The surface this nanobody covers is mostly helical: a stretch near the N terminus of the target, a hemerythrin domain-containing protein from Planctomycetota, and another near its C terminus that runs out into a short loop. Leucines and other nonpolar side chains sit there among amides and charged groups.

Target sequence: MASMNRSDPIILGHLLAEHRELFMRMQAVRTVLADLQPPTAQRFADLRAGLDELREHLRAHFEQEEQGGFMEESIARMPRLAPAVSAVMRQHPTLLAELDALIERLSGGDISGEAWARAGRDFEHFSATMTAHERSENAVVQEGYNEDLGLLD

Starting nanobody: QLQLQESGPGLVKPSETLSLTCTVSGGSIIGDNDLWGWIRQPPGKGLEWIGDIAFFGFAFHNPSLENRVTISVDTSKNQFSLKLSSVTAADTAVYYCARRRFDSSGELRRGVRGQGTLVTVSS

Structure prediction before any mutation:
């Protein structure tokens, strides 16, 4: 099982694509927030659209992980990873709830500069939490695929 | 033709930081489907994976080295780098940089590897 699975490159390619998408969607939100002009209804709509796209990406990503994809494959390769996988998966509902709360706060119609500044702080907090989560997730994937050096042949 | 060239000191003192740079030529480090990696081969041993990084800064690290490894990318110089802190004689190895490329279906294409550079950890 392990030796045949070490040549399963689709998992690494998929992880790269998912993390690239996360980076792009996070960066799109940062770009909208970085504009120093006073916020308008259109800028709030742009912010919400970016957050909605990020939220949908995360939901799909977490569902794939929870339905036995790469995390279960990592356990199959290295069973001692099971506690770490469980810890990572338990963070998913909290991360989605934090993002949903941010989006909900924007649905109230408040387009003041104070609402904009609050959204910026909330997003920074979410970003930090997501980064910590990603490091935990990467540790599991990196351990499970340590032997996939065959591409270096 | 894409080429990778490792550079950096060949001798590092114990407890110090090993620092290497990989210069990419004949192609761009900016690639949506590329991971830029470091591997090493201690004398008489097999290859050991150190870590990979995407051009946008997302990195994967060997868990056994995790807290000692920093991989970074400088897209303006078409380079990526390795820092390995608190080295000991066990870190003596030939160090290689490499590119892993994934096609549109997510499958790994044949990789590209540099010539390698020996780094000796010694007083």
């Amino acid at each position: 099982m392990a030796s045949m699975n070490r040549s399963d490159p689709i998992i690494l390619g998929h992880l790269l694509a998912e993390h690239r998408e996360l980076f792009m969607r996070m960066q799109a939100v940062r770009t909208v927030l970085a504009d120093l002009q006073p916020p308008t209804a259109q800028r709030f709509a742009d912010l919400r659209a970016g957050l909605d796209e990020l939220r949908e990406h995360l939901r799909a990503h977490f569902e794939q992980e929870e339905q036995g994809g790469f995390m279960e494959e990592s356990i199959a390769r290295m069973p001692r990873l099971a506690p770490a996988v469980s810890a990572v998966m338990r963070q998913h509902p909290t991360l989605l709830a934090e993002l949903d709360a941010l989006i909900e706060r924007l649905s109230g119609g408040d387009i003041s500069g104070e609402a904009w500044a609050r959204a910026g702080r909330d997003f920074e907090h979410f970003s930090a939490t997501m980064t910590a989560h990603e490091r935990s997730e990467n540790a599991v994937v990196q351990e499970g695929y340590n032997e996939d050096l065959g591409l270096l042949d | 033709q894409l080429q990778l060239q490792e550079s950096g000191p060949g001798l590092v003192k114990p407890s110090e930081t090993l620092s290497l740079t990989c210069t990419v030529s004949g192609g761009s480090i900016i690639g949506d489907n590329d991971l830029w990696g470091w591997i090493r081969q201690p004398p008489g041993k097999g290859l050991e994976w150190i870590g990979d990084i995407a051009f946008f800064g997302f990195a994967f690290h060997n868990p056994s080295l995790e807290n000692r490894v920093t991989i970074s990318v400088d897209t303006s110089k078409n380079q990526f780098s390795l820092k390995l802190s608190s080295v000991t004689a066990a870190d003596t190895a030939v160090y290689y940089c490499a590119r892993r490329r994934f096609d549109s279906s997510g499958e790994l294409r044949r990789g590209v590897r540099g010539q390698g550079t020996l780094v000796t950890v010694s007083s």

On the target, the site takes in helical residues from P9 to F23 and from N138 to G150, plus the tail, L151 to D153. Numbering runs sequentially along each chain and follows no antibody scheme. None of these binders has been made or assayed, so every structure and every effect on binding is a prediction.

Each mutant is built on the best design so far, the incumbent, and compared with it. The first incumbent is the starting nanobody, which cannot be placed reliably on the target.

## Mutant 1: F55Y

With F55Y in CDR2, predicted affinity is higher. The binder now takes up a defined position, with Y55 against the target's F23. Tyrosine keeps the aromatic ring and adds a hydroxyl, which may suit a partly exposed spot, though there is no dependable starting pose to compare with. This mutant becomes the incumbent.

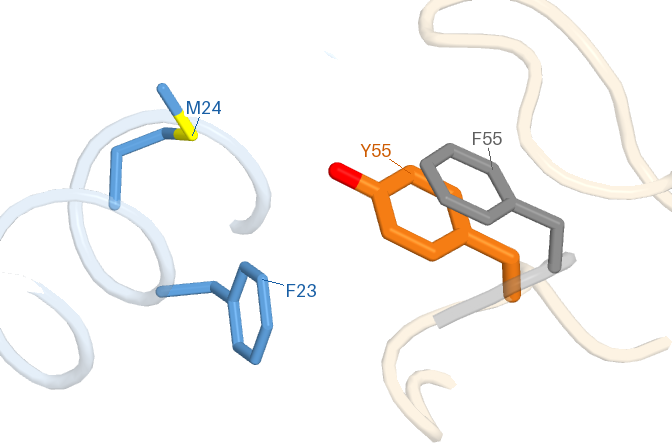
F55Y beside target F23 and M24, with the old side chain gray, the new one orange and target residues blue. Dashes in these pictures mark polar contacts in a single prediction; the text follows the consensus of the predictions, so the two can differ.

## Mutant 2: R100Y and E107V

Making R100Y and E107V together in CDR3 gives much lower predicted affinity. In the incumbent, R100 grazes target L149 through L152, and E107 grazes target P9 and I10. The mutant has no reliable pose. Two charges are removed at once, so neither replacement can be blamed alone, and both are dropped.

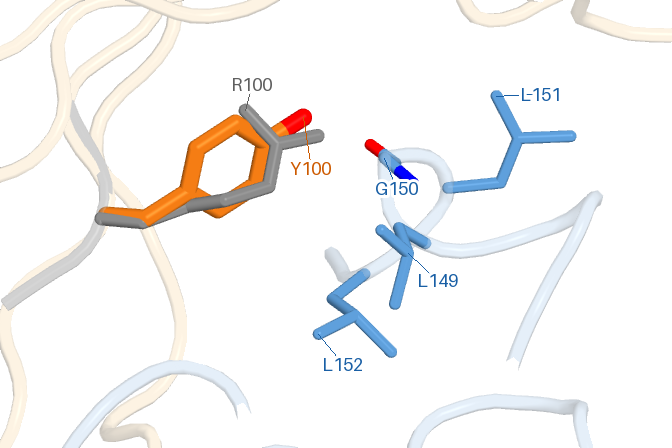
R100Y, with the mutant laid onto the earlier pose, near target L149, G150, L151 and L152.

## Mutant 3: F58V

Predicted affinity is far lower with F58V in CDR2. F58 rests against target L15, L16, H19 and N138, spanning both helical parts of the site, and with valine the binder no longer settles into a clear position. A short, branched side chain probably cannot fill the space the ring occupies. F58 stays.

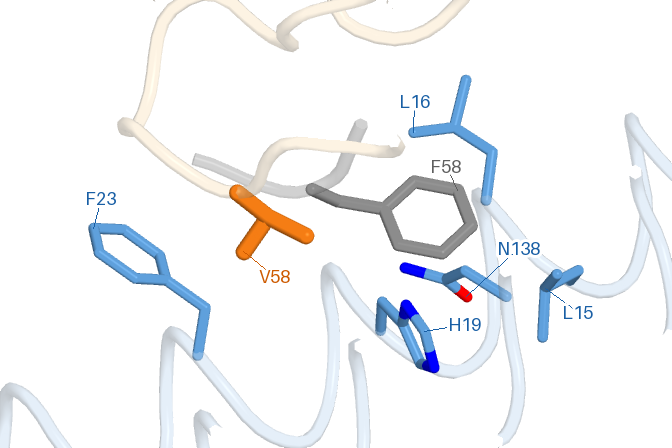
F58V among target L15, L16, H19, F23 and N138.

## Mutant 4: H61Y

H61Y, also in CDR2, sharply lowers predicted affinity. H61 hydrogen bonds through its backbone to target Q142, whereas the tyrosine mutant cannot be placed with confidence. Tyrosine has the same backbone groups to offer, so that contact does not explain the loss. The incumbent is unchanged.

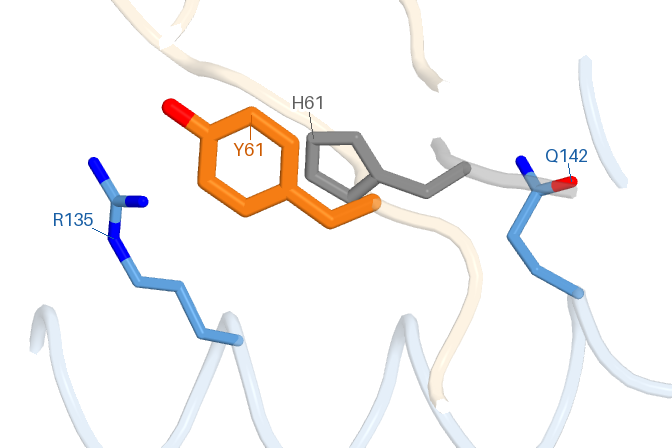
H61Y near target R135 and Q142.

## Mutant 5: R100L

The single replacement R100L leaves predicted affinity much lower. Arginine's light contact with target L149 through L152 gives way to an uncertain pose. Leucine might seem a match for so leucine-rich a stretch, but the result suggests that arginine's reach or polar tip matters more than added hydrophobicity. R100 is retained.

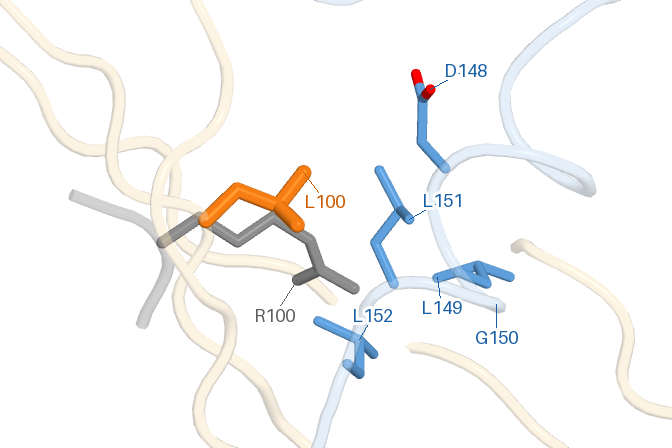
R100L alongside target D148 through L152.

## Mutant 6: R100M

For R100M, predicted affinity is again far below the incumbent's. The binder, whose R100 brushes target L149 through L152, loses its defined placement. Methionine is flexible and unbranched, so leucine's branching is unlikely to be the whole problem, and the missing guanidinium group is a plausible common cause. The replacement is discarded.

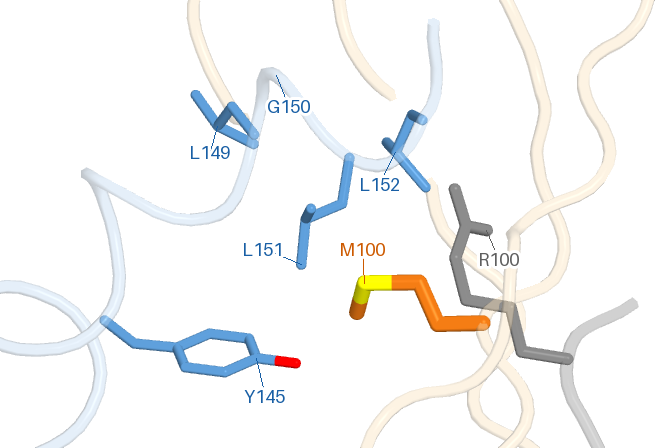
R100M with target Y145 and L149 through L152.

## Mutant 7: F56Y and F58L

Pairing F56Y with F58L in CDR2 makes predicted affinity much lower. F56 lies against target L16, H19, R20 and F23, and F58 shares the first two of those partners, so the rings form a joint patch. No trustworthy pose remains after one gains a hydroxyl and the other turns aliphatic. Losing the ring at 58 would fit the F58V result, but either change could contribute. Both phenylalanines stay.

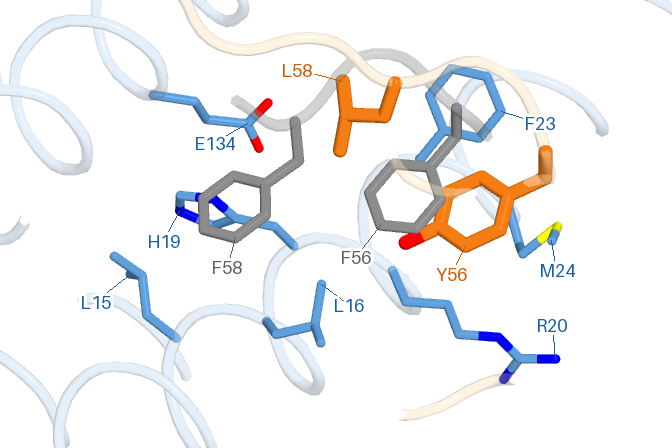
F56Y and F58L with target residues including L15, L16, H19, R20 and F23.

## Mutant 8: D32W and F56L

D32W in CDR1 with F56L in CDR2 yields far lower predicted affinity. D32 lies against target R20, forming a salt bridge and a backbone hydrogen bond with it. Tryptophan cannot supply that charge, and leucine offers less surface than F56 to target L16, H19, R20 and F23. Either loss might explain why the mutant's position is unresolved. Neither replacement is kept.

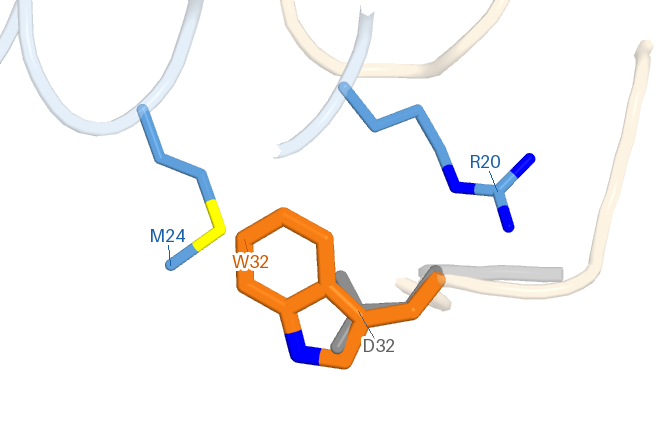
D32W next to target R20 and M24.

## Mutant 9: E107R

Predicted affinity is higher with E107R, a charge reversal in CDR3. Where glutamate only skims target P9 and I10, arginine rests against the proline. Its long aliphatic stem can lie along that ring, and a positive charge may also be more comfortable on a target that is acidic overall, although no salt bridge appears here. The new incumbent carries F55Y and E107R.

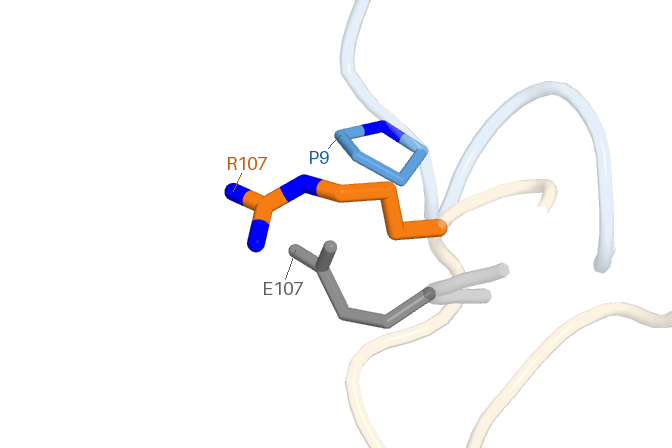
E107R at target P9, with the old binder laid onto the new pose.

## Mutant 10: D52I and R110V

Together, D52I in CDR2 and R110V in CDR3 raise predicted affinity. Position 52 makes only glancing contact with target L149 before and after, while position 110 switches from target D153 to target L152. Y55 also regains contact with target F23, which is missing from the previous incumbent's model. Nonpolar side chains plausibly suit these target leucines better than charged ones, but the two effects cannot be separated. Both are carried forward.

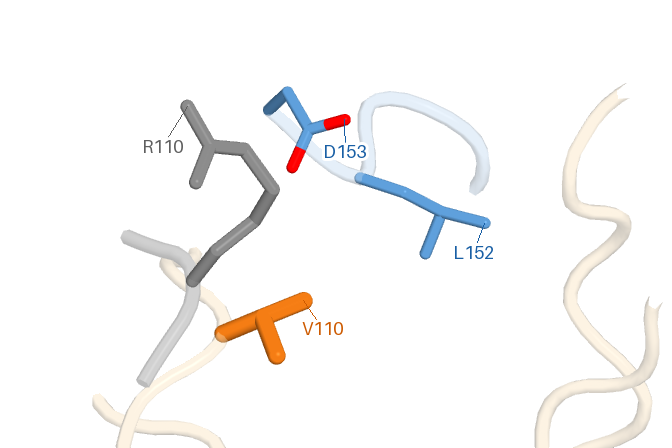
R110V beside target L152 and D153.

## Mutant 11: D32T and F56Y

The combination of D32T and F56Y has lower predicted affinity. T32 still leans on target R20, though without aspartate's complementary charge. Y56 keeps the contacts with target H19, R20 and F23, but trades packing against target L16 for a hydrogen bond to its backbone. That bond may not repay the lost packing or charge, and the incumbent stands.

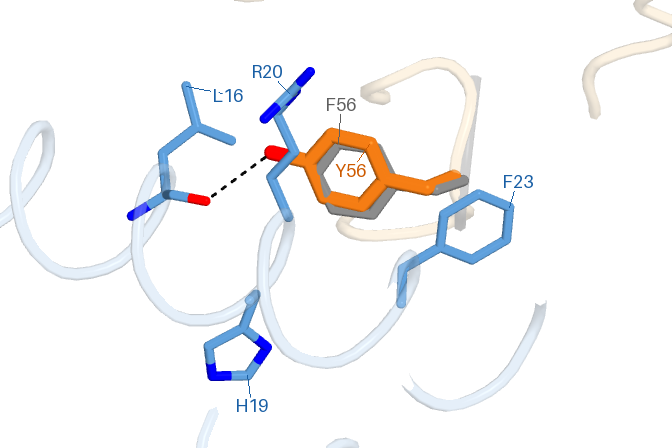
F56Y against target L16, H19, R20 and F23.

## Mutant 12: D32N and G106L

With D32N in CDR1 and G106L in CDR3, predicted affinity is much lower. N32 stays against target R20, and L106 packs against target I10, where glycine hardly reaches target P9 and I10. The contacts alone do not account for the drop. Neutralizing position 32 or restricting a flexible glycine could be responsible, and neither replacement goes forward.

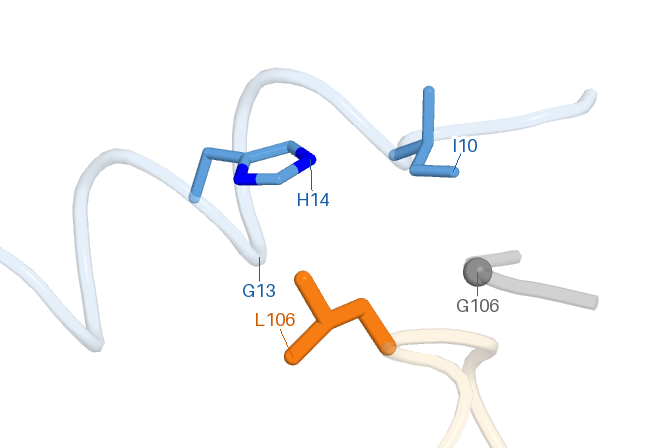
G106L near target I10, G13 and H14, with the old binder laid onto the new pose.

## Mutant 13: D32W and N33W

Two tryptophans in CDR1, D32W and N33W, send predicted affinity far lower. In the incumbent, D32 sits against target R20 and N33 just reaches target L16; the mutant has no dependable binding mode. Adjacent bulky rings may crowd the loop, besides removing the acid next to the target's arginine. CDR1 stays as it is.

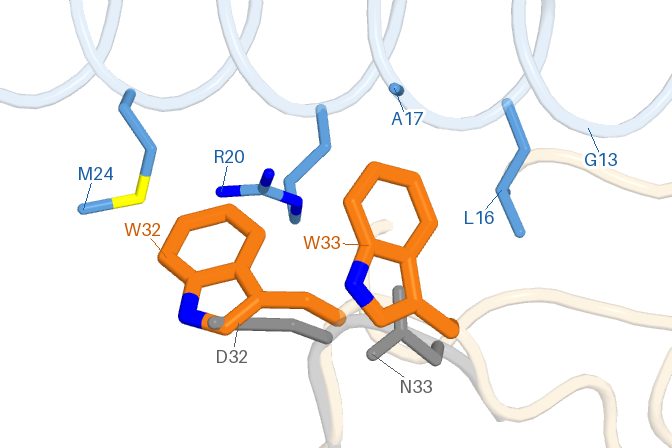
D32W and N33W, laid onto the earlier pose, with target G13, L16, A17, R20 and M24.

## Mutant 14: F60L and H61Y

F60L and H61Y, neighbors in CDR2, give higher predicted affinity. L60 touches the same target residues as F60 (N138, V141, Q142 and L149), and Y61 keeps the backbone hydrogen bond to target Q142. Elsewhere, R100 loses a hydrogen bond to the backbone of target L151, so the contacts offer no obvious reason for the gain.

Recall that H61Y alone is strongly unfavorable in mutant 4. The smaller leucine may help accommodate it, but positions 52, 107 and 110 have also changed since then. Both replacements join the incumbent.

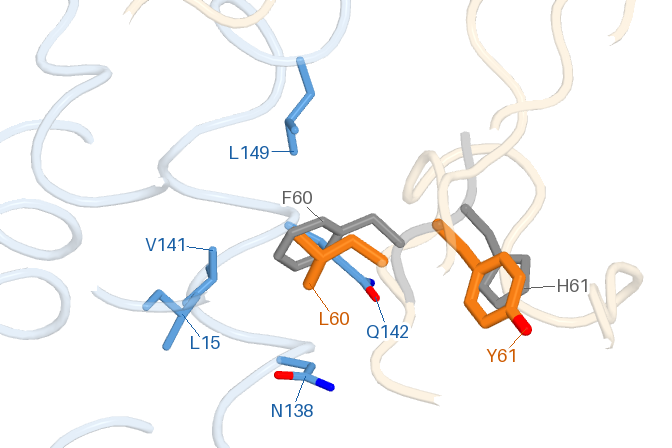
F60L and H61Y with target L15, N138, V141, Q142 and L149.

## Mutant 15: R100K

Predicted affinity is much lower for R100K. Arginine hydrogen bonds to the backbone of target L149; lysine bonds instead to the backbone of target G150 and L151 and lies against target L151 and L152. The binder's W49 and I52 pick up target L151, and D32 gains a salt bridge with target R20. However, framework L47 loses target L152, and W49 loses both target L149 and its hydrogen bond to target N146.

Positive charge alone seems insufficient. Arginine may hold the target's tail in a shape that suits the framework, and it is kept.

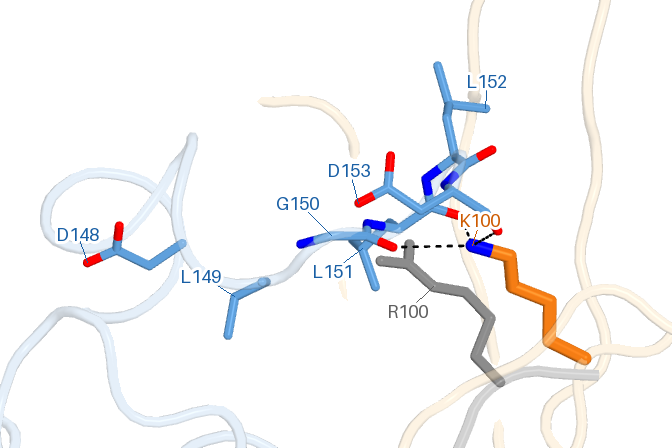
R100K along target D148 through D153.

## Mutant 16: G106V

On its own, G106V lowers predicted affinity greatly. Glycine skims target P9 and I10, whereas valine skims target L151, suggesting a rearrangement. D32 gains a salt bridge with target R20, but framework I39 and L47 both lose target L152, and the bond from W49 to target N146 disappears. As with G106L, the loop may need a conformation that only glycine adopts easily. G106 remains.

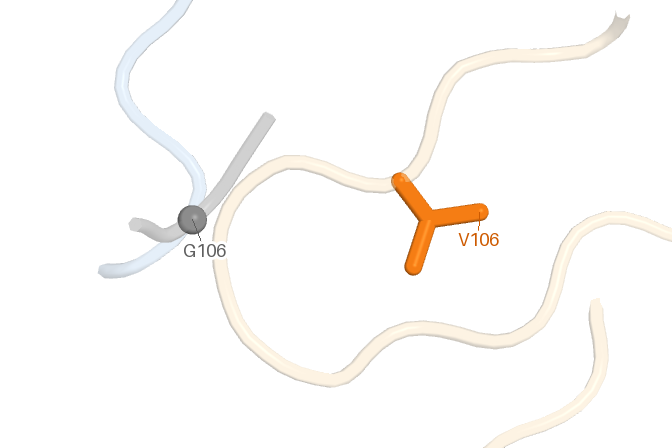
G106V, with the old binder laid onto the new pose and no target residue close enough to draw.

## Mutant 17: Y61G and R100M

Y61G combined with R100M results in far lower predicted affinity. G61 preserves the backbone hydrogen bond to target Q142, but M100 loses the bond to target L149 and finds no stable partner. The binder's F102 and R107 gain contacts with target L149 and L151, respectively, and D32 swaps its backbone hydrogen bond to target R20 for a salt bridge. Once more, L47 loses target L152 and W49 its bond to target N146. This fits the other R100 mutants, though Y61G may contribute. Both are rejected.

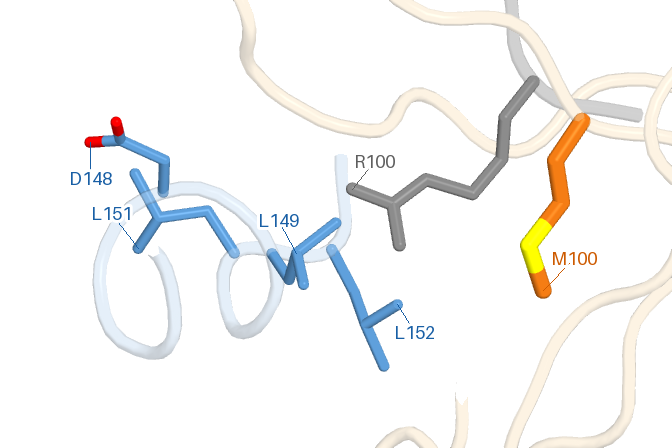
R100M near target D148, L149, L151 and L152.

## The best design and what the target wants

Mutant 14 is the best of the series, with a confidently modelled interface and far higher predicted affinity than the start. It carries D52I, F55Y, F60L, H61Y, E107R and R110V.

Final sequence: QLQLQESGPGLVKPSETLSLTCTVSGGSIIGDNDLWGWIRQPPGKGLEWIGIIAYFGFALYNPSLENRVTISVDTSKNQFSLKLSSVTAADTAVYYCARRRFDSSGRLRVGVRGQGTLVTVSS

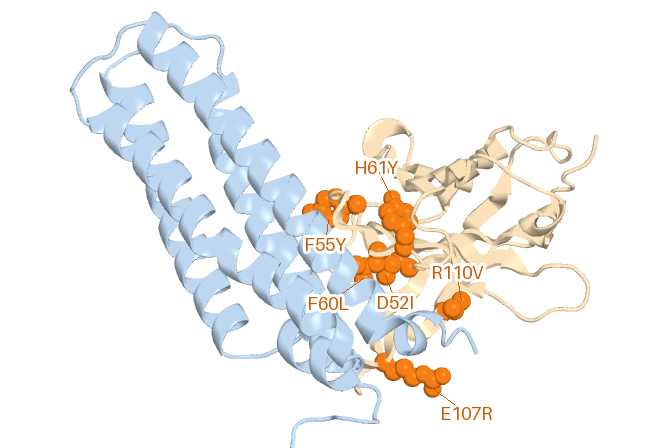
The final complex, with the target pale blue, the binder pale orange and side chains that differ from the start as orange spheres.

On the target's N-terminal helix, the predictions favor nonpolar rings: the binder's F56 and F58 around target L16 and H19, supported by F102 and by the aliphatic L35. They also favor keeping D32 opposite target R20, although D32 and F56 are only ever replaced alongside another residue. Tyrosine is preferred at 55, even though its contact with target F23 does not persist in the final model, and arginine at 107 against target P9.

On the C-terminal side, the favored design has backbone hydrogen bonds from A59 and Y61 to target N138 and Q142, with L60 and P63 packed alongside and E66 also bonding to target Q142. R100 bonds to the backbone of target L149, W49 bonds to target N146, and R109 pairs with target D153. The binder's I39, L47, W49 and V110 give target L152 a hydrophobic seat.

The predictions argue against shrinking F58, loading CDR1 with bulky rings, putting a branched side chain at 106, or replacing R100, even with lysine. They also disfavor variants that gain new contacts while giving up the framework's hold on target N146 and L152.